The target is exodeoxyribonuclease 7 small subunit from a Chloroflexota bacterium.

Target sequence: MSEELTYEQALELLDRKLKALEDGDLSLDAALSVVDEARTYLRVCEQRLEEARKRIEVRPEGAGLEGPR

Starting binder: MSLEEKFKEAIEKIKEELKKLKEVDPDDLEEIIEIIKDGIKYSLEALLYIAIAFKNSKNLSEEMKKLIKEFAKVSLEFRKVSKELLKKN

Predicted complex (target, then binder):
């Protein structure tokens, strides 16, 4: 998967990995792969949220109100 | 500090952030983003501990298995709450 995942796309993929962990019937190799993928998707989410936070600090209107540009 | 204790502590911190997320003003986007970022930080720590546990032992203790399920449940709930808040803008 490319590193161009959106926040929502990364969350969807993360949800699937968390559900696999919750089930708990994973082989050792599958569990490590699931953990690795979950961490990857969380880092994408972290990156997208940091980008969004920076826009709020510079232009707070981007968070909820379309005020002046 | 044992691996299990560190993992349990990370789960408790995620639960604290989830509580904050459920109580935050839904119009306070800056606070919502900060809470979610903190939740992600603790989730990354928890996942690191899970990875270490699997690498160090072919047979996880019953306590570790229980904690992994608890982490997953709390993380899915956190994800659900955060999604609803961010969709409201």

All structures and binding outcomes here are computer predictions, not measurements.

## Candidate 1

Problem: What do I33T, I36Y and I40S, all in the binder's second helix, do together?

Solution: They are predicted to diminish binding sharply. The three isoleucines lie against target L42, C45, E46, L49 and R53, and without them the binder has no reliable placement. Disrupting this nonpolar strip is the likely cause, though no single substitution can be blamed. The starting binder remains the current lead.

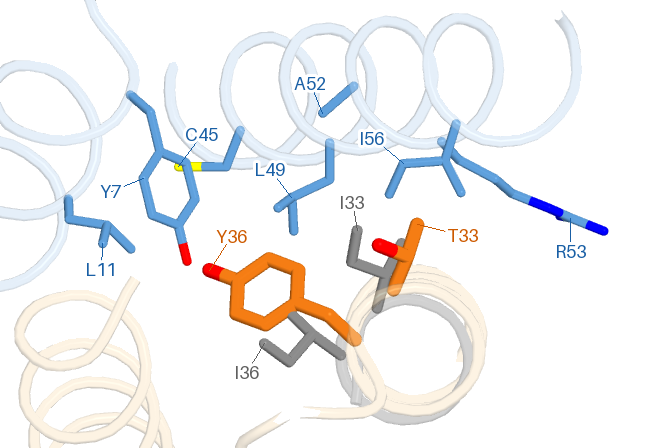
I33T and I36Y near target C45, L49 and R53, with old side chains gray, new ones orange and target residues blue. Dashes in these pictures mark polar contacts in a single prediction; the text counts only contacts that most of the models share.

## Candidate 2

Problem: How does the binder fare with L48T in helix 2?

Solution: Predicted binding is essentially unchanged, and the substitution is not kept. Leucine and threonine both only graze target R39, suggesting a peripheral position. Elsewhere, binder K73 loses contact with target E22.

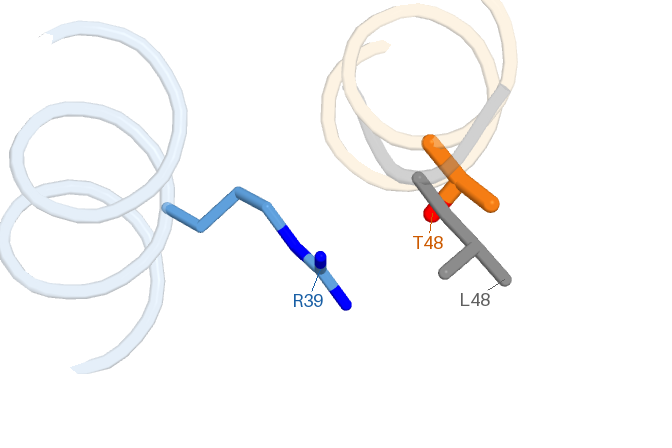
L48T beside target R39.

## Candidate 3

Problem: What follows from E34W in the binder's second helix?

Solution: The calculation is indifferent, so the current lead stands. Glutamate hardly reaches target R53, whereas tryptophan rests against it. An added contact need not bring a predicted gain.

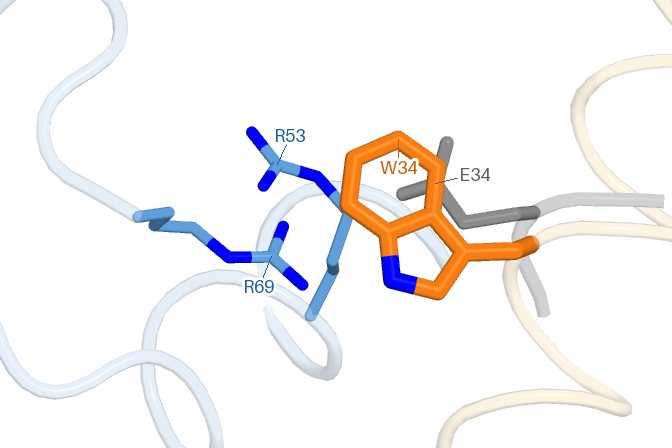
E34W with target R53 and R69.

## Candidate 4

Problem: Does L47I, in binder helix 2, make a difference?

Solution: It is strongly disfavored by the calculation and is dropped. Leucine nestles against target V35, A38 and R39, but isoleucine yields no dependable complex. The two are equal in size and similarly nonpolar, so shape probably matters: isoleucine branches closer to the backbone.

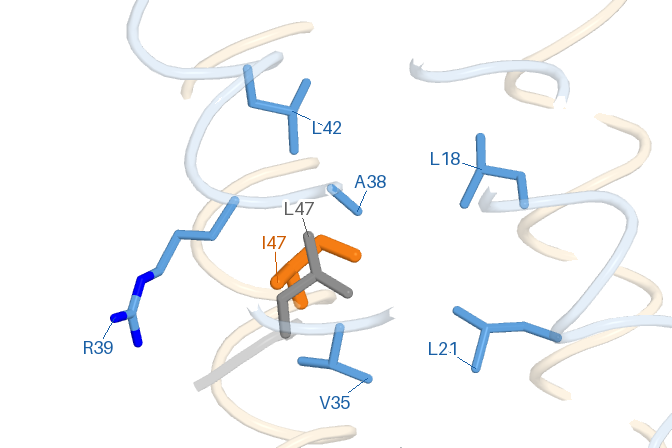
L47I among target V35, A38, R39 and L42.

## Candidate 5

Problem: What happens when binder helix 2 takes L29S and I33M?

Solution: The pair is predicted to diminish binding and is set aside. Serine gives up leucine's contact with target I56. Methionine keeps target L49 and R53 and adds A52 and I56, but binder K37 slips off target L49. The wider reach apparently fails to offset the losses, though the two effects cannot be separated.

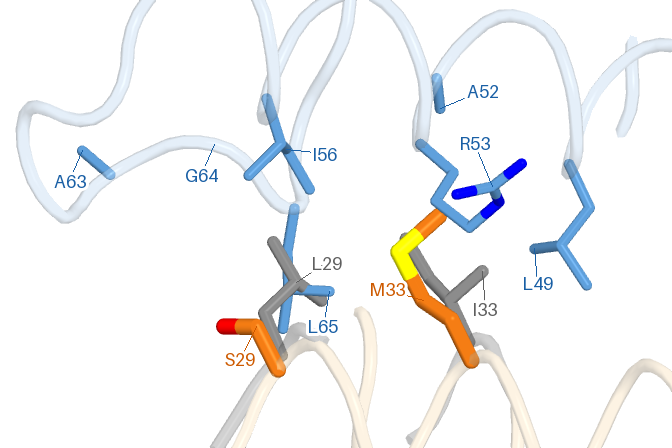
I33M and L29S near target L49, A52, R53 and I56.

## Candidate 6

Problem: How do L29I and L48Q, both in helix 2, affect the binder?

Solution: They leave predicted binding about level, and neither is retained. Isoleucine preserves leucine's contact with target I56, glutamine loses a faint touch on target R39, and binder R79 picks up target L14. Binder position 48 again seems to contribute little.

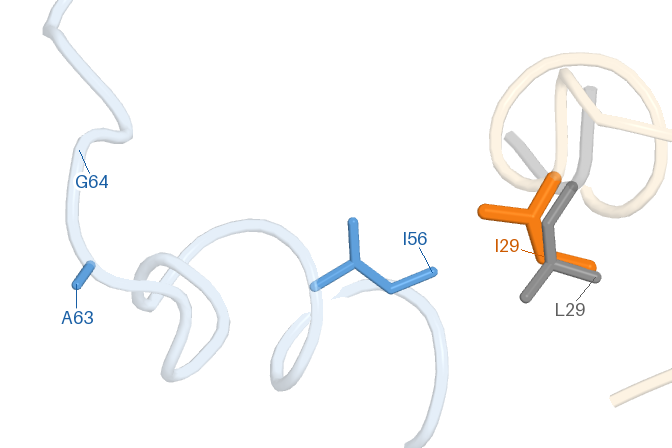
L29I with target I56, A63 and G64.

## Candidate 7

Problem: What is the effect of I33W alone in binder helix 2?

Solution: The calculation disfavors it, so isoleucine stays. Tryptophan holds target L49 and R53 and adds A52, while binder R79 gains target L14. However, binder L29 leaves target I56, and binder K37 loses both target L49 and its salt bridge to target E50. The bulky ring may displace its neighbors.

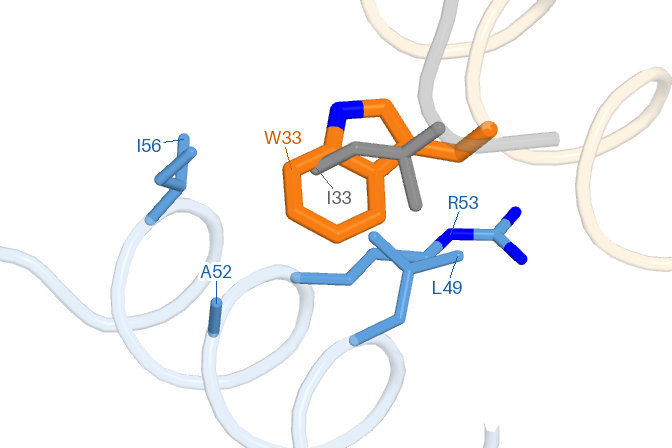
I33W against target L49, A52, R53 and I56.

## Candidate 8

Problem: What does F54Y do in the binder's second helix?

Solution: It is predicted to boost binding, and this candidate becomes the current lead. Phenylalanine touches target L28, A31 and L32, while tyrosine here keeps only A31. The ring is preserved and gains a hydroxyl, but the contacts do not explain the improvement.

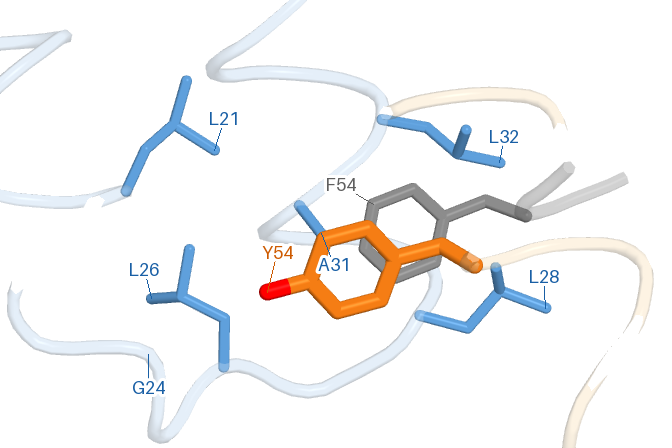
F54Y near target L28, A31 and L32.

## Candidate 9

Problem: How does the binder respond to Y54R in helix 2 with K69R in helix 3?

Solution: Predicted binding is greatly diminished, and both are discarded. Tyrosine meets target A31 and lysine meets target E22, but the two arginines leave no trustworthy binding arrangement. Putting charge beside a nonpolar patch at binder position 54 is a plausible cause, though K69R may share the blame.

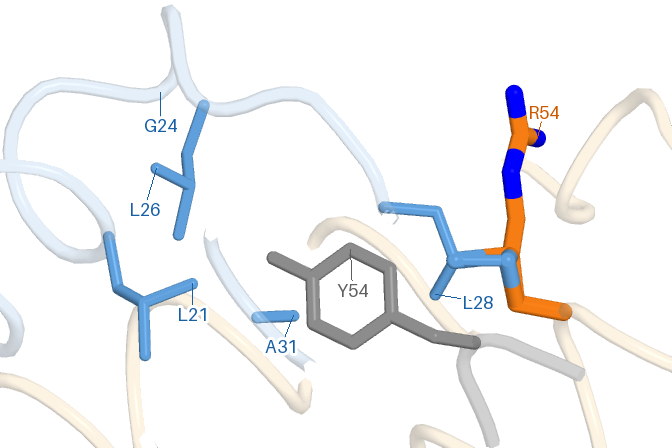
Y54R near target L21, L26, L28 and A31.

## Candidate 10

Problem: What comes of S43D in binder helix 2, plus I68F and A72H in helix 3?

Solution: The trio is disfavored by the calculation and is not adopted. Aspartate meets target L42 more fully than serine, and phenylalanine extends from target L21 to L18 and E22. Where alanine touches target E22, histidine hydrogen-bonds to it and reaches target L18 and K19. Binder I50, however, loses target V35. That loss, or a charge pressed against leucine, may outweigh the additions.

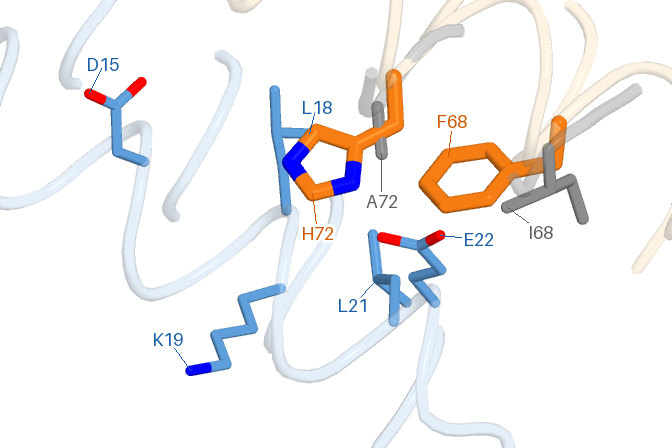
A72H and I68F with target L18, K19, L21 and E22.

## Candidate 11

Problem: What does L44K change in binder helix 2?

Solution: Predicted binding holds steady, and leucine is retained. Leucine lies against target R39 and L42. Lysine keeps L42, makes a backbone hydrogen bond to R39 and forms a salt bridge with target E46. Its long hydrocarbon stem and new polar contacts may roughly replace what leucine offers.

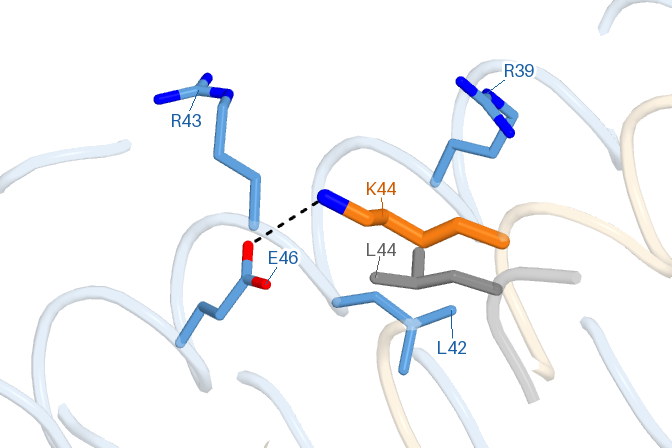
L44K among target R39, L42, R43 and E46.

## Candidate 12

Problem: And what of L44N at the same binder position?

Solution: This substitution is predicted to diminish binding and is left behind. Asparagine only brushes target R39 and L42, and binder K37 loses target L49. Unlike leucine or lysine, it probably has too little hydrocarbon to cover this surface.

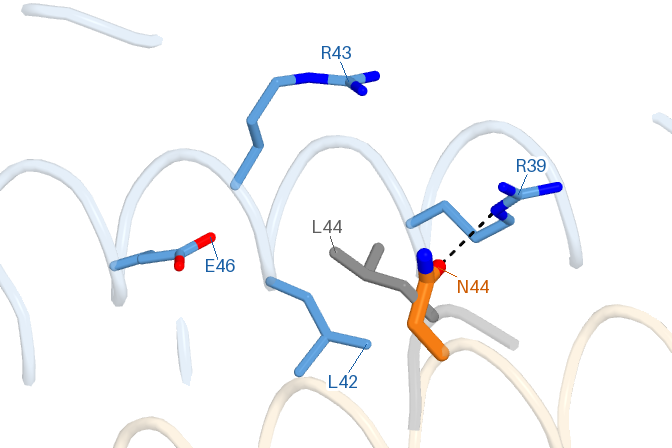
L44N among target R39, L42, R43 and E46.

## Candidate 13

Problem: How does K37D, in the binder's second helix, turn out?

Solution: It is disfavored by the calculation, leaving the current lead in place. Lysine rests on target L49 and pairs with target E50, although it sits near the positive target R53. Aspartate loses both contacts and brings its negative charge near target E46, which probably repels it.

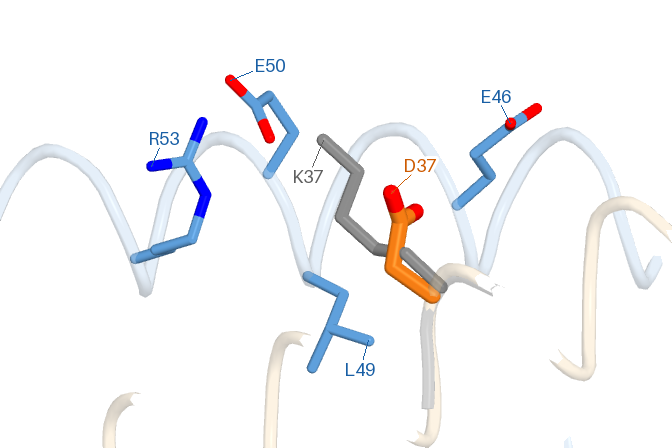
K37D with target E46, L49, E50 and R53.

## Candidate 14

Problem: What results from L29Q and E30S in binder helix 2, with F71M in helix 3?

Solution: Together they diminish predicted binding, so none is kept. Glutamine still meets target I56, and methionine still meets target L18. Serine removes a like-charge pairing with target E57 and skims target R53 and I56, while binder L44 gains a backbone hydrogen bond to target R39. These contacts offer no clear reason for the decline.

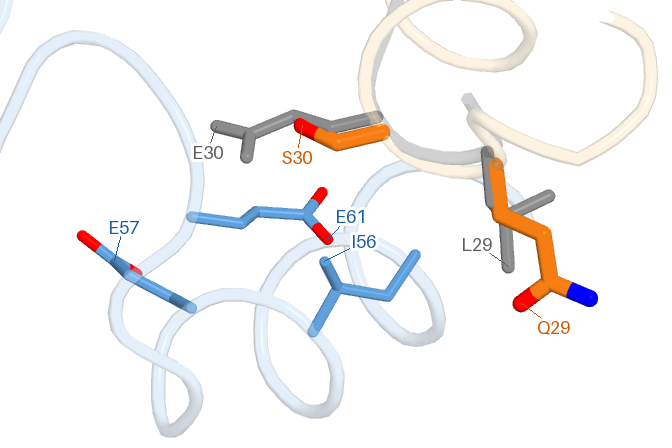
E30S and L29Q near target I56, E57 and E61.

## Candidate 15

Problem: What do I33D in binder helix 2 and A72D and R79Q in helix 3 bring?

Solution: The calculation heavily disfavors them, and they are dropped. The binder sits differently: its residue 33 moves from target L49, A52 and R53 to L28, and its residue 72 from target E22 to R39. Binder residue 79 abandons target L11, L14 and a D15 salt bridge for L32, V35 and D36, hydrogen-bonding to target R39 and the L32 backbone. The new charges may make the original arrangement untenable.

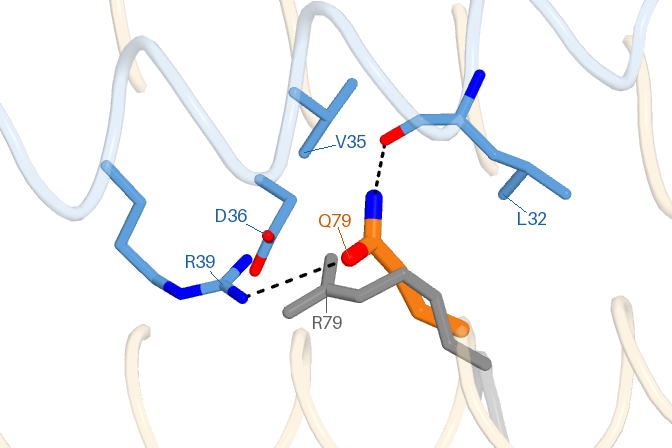
R79Q with target L32, V35, D36 and R39, the old binder laid onto the new pose.

## Candidate 16

Problem: How does the binder fare with K37Q and K55R in helix 2?

Solution: The pair is favored by the calculation and joins F54Y in the current lead. Glutamine keeps target L49 and trades the salt bridge for hydrogen bonds to target E46 and E50, removing a positive charge near target R53. Arginine touches target L32 as lysine does. The contacts point toward K37Q, but neither substitution is tested alone.

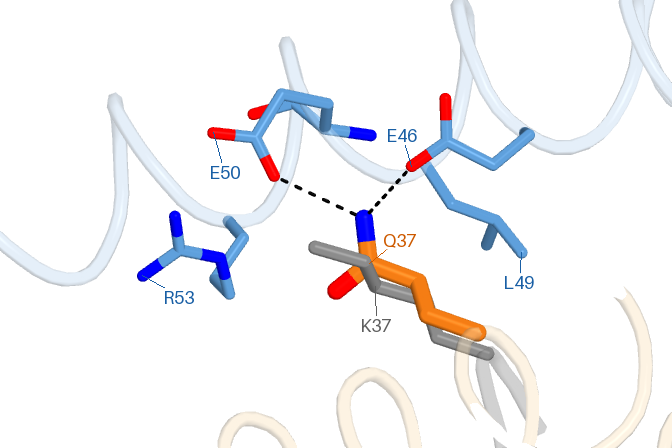
K37Q with target E46, L49, E50 and R53.

## Candidate 17

Problem: What happens with A72G, R79I and K83L in binder helix 3?

Solution: They are predicted to diminish binding substantially, and the current lead stands. Glycine loses target E22. Isoleucine touches target L11 and L14 but forfeits the D15 salt bridge, while leucine turns a faint touch on target E8 into contact with E8 and L11. Binder Q37, K73 and S75 lose target E46, E22 and L18, respectively. Glycine may loosen the helix, but its role is not isolated.

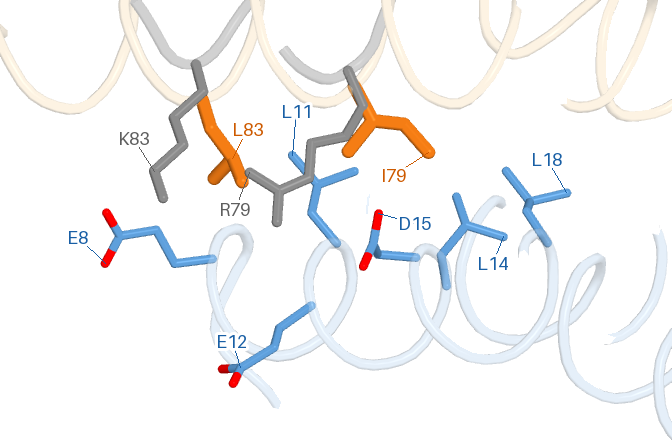
R79I and K83L near target E8, L11, L14 and D15.

## Candidate 18

Problem: What follows from I36V in binder helix 2, with L76G and R79H in helix 3?

Solution: The set is predicted to boost binding, and all three enter the current lead. Valine keeps target L49. Glycine sheds leucine's contacts with target D15 and K19 and scarcely reaches L18. Histidine gives up the salt bridge to target D15 but settles among target L11, L14 and L42. Binder S82 gains a hydrogen bond to target Y7, and binder K83 meets target E8. Smaller side chains may let helix 3 sit more snugly, though the credit belongs to the set.

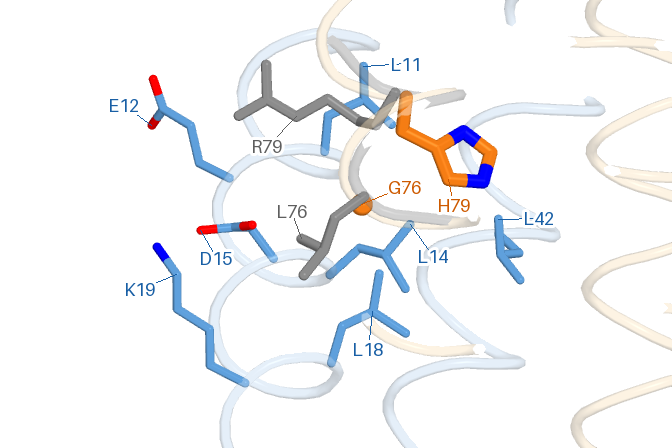
R79H and L76G near target L11, L14, D15, L18 and L42.

## Candidate 19

Problem: What is the effect of Q37N and L44W in binder helix 2?

Solution: The calculation disfavors the pair, and it is not kept. The shorter asparagine loses the hydrogen bond to target E50 and only grazes target E46, L49 and R53. Tryptophan covers target R39 and L42 as leucine does, and binder L48 gains target R39. Lost reach at binder position 37 would fit the K37D result, though tryptophan's bulk may also contribute.

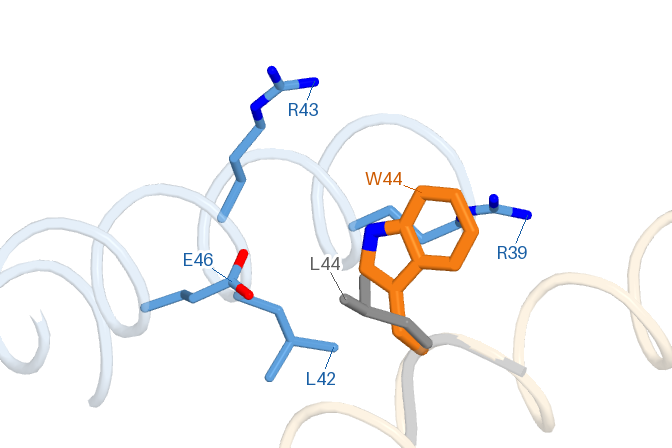
L44W among target R39, L42, R43 and E46.

## The resulting design

The best design is candidate 18, carrying I36V, K37Q, F54Y, K55R, L76G and R79H. It is predicted to bind far better than the starting binder, with a confidently modelled interface.

Final binder: MSLEEKFKEAIEKIKEELKKLKEVDPDDLEEIIEIVQDGIKYSLEALLYIAIAYRNSKNLSEEMKKLIKEFAKVSGEFHKVSKELLKKN

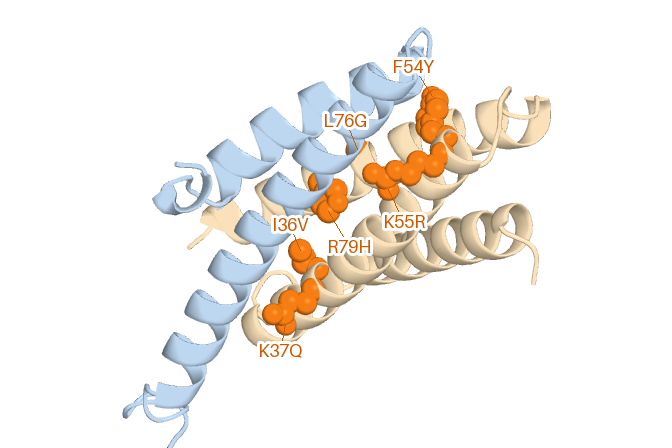
The final complex, with the target pale blue, the binder pale orange and side chains that differ from the start as orange spheres.

## What does this target want from a binder?

The predictions favor a largely nonpolar face on two helices. In binder helix 2, L29, I33, V36, I40, L44, L47 and I50 follow the target from I56 to V35. Shape appears to count: binder position 47 prefers leucine to isoleucine, and 33 prefers isoleucine to tryptophan. Position 44 accepts leucine or lysine, 54 favors tyrosine over phenylalanine, and 37 seems to need a polar side chain long enough to reach target E50. Binder positions 34 and 48 tolerate the substitutions tried.

In binder helix 3, I68, F71, A72 and S75 cover target L18, L21 and E22, while S82 and L86 meet target Y7. Binder H79 sits among target leucines and is favored in combination with G76 and V36.

The predictions argue against aspartate at binder position 37 and asparagine at 44. Less specifically, they disfavor combinations that put small polar residues into the nonpolar strip or charges at binder positions 33, 43 or 54. Extra contacts alone are a poor guide, especially when a larger side chain costs its neighbors theirs.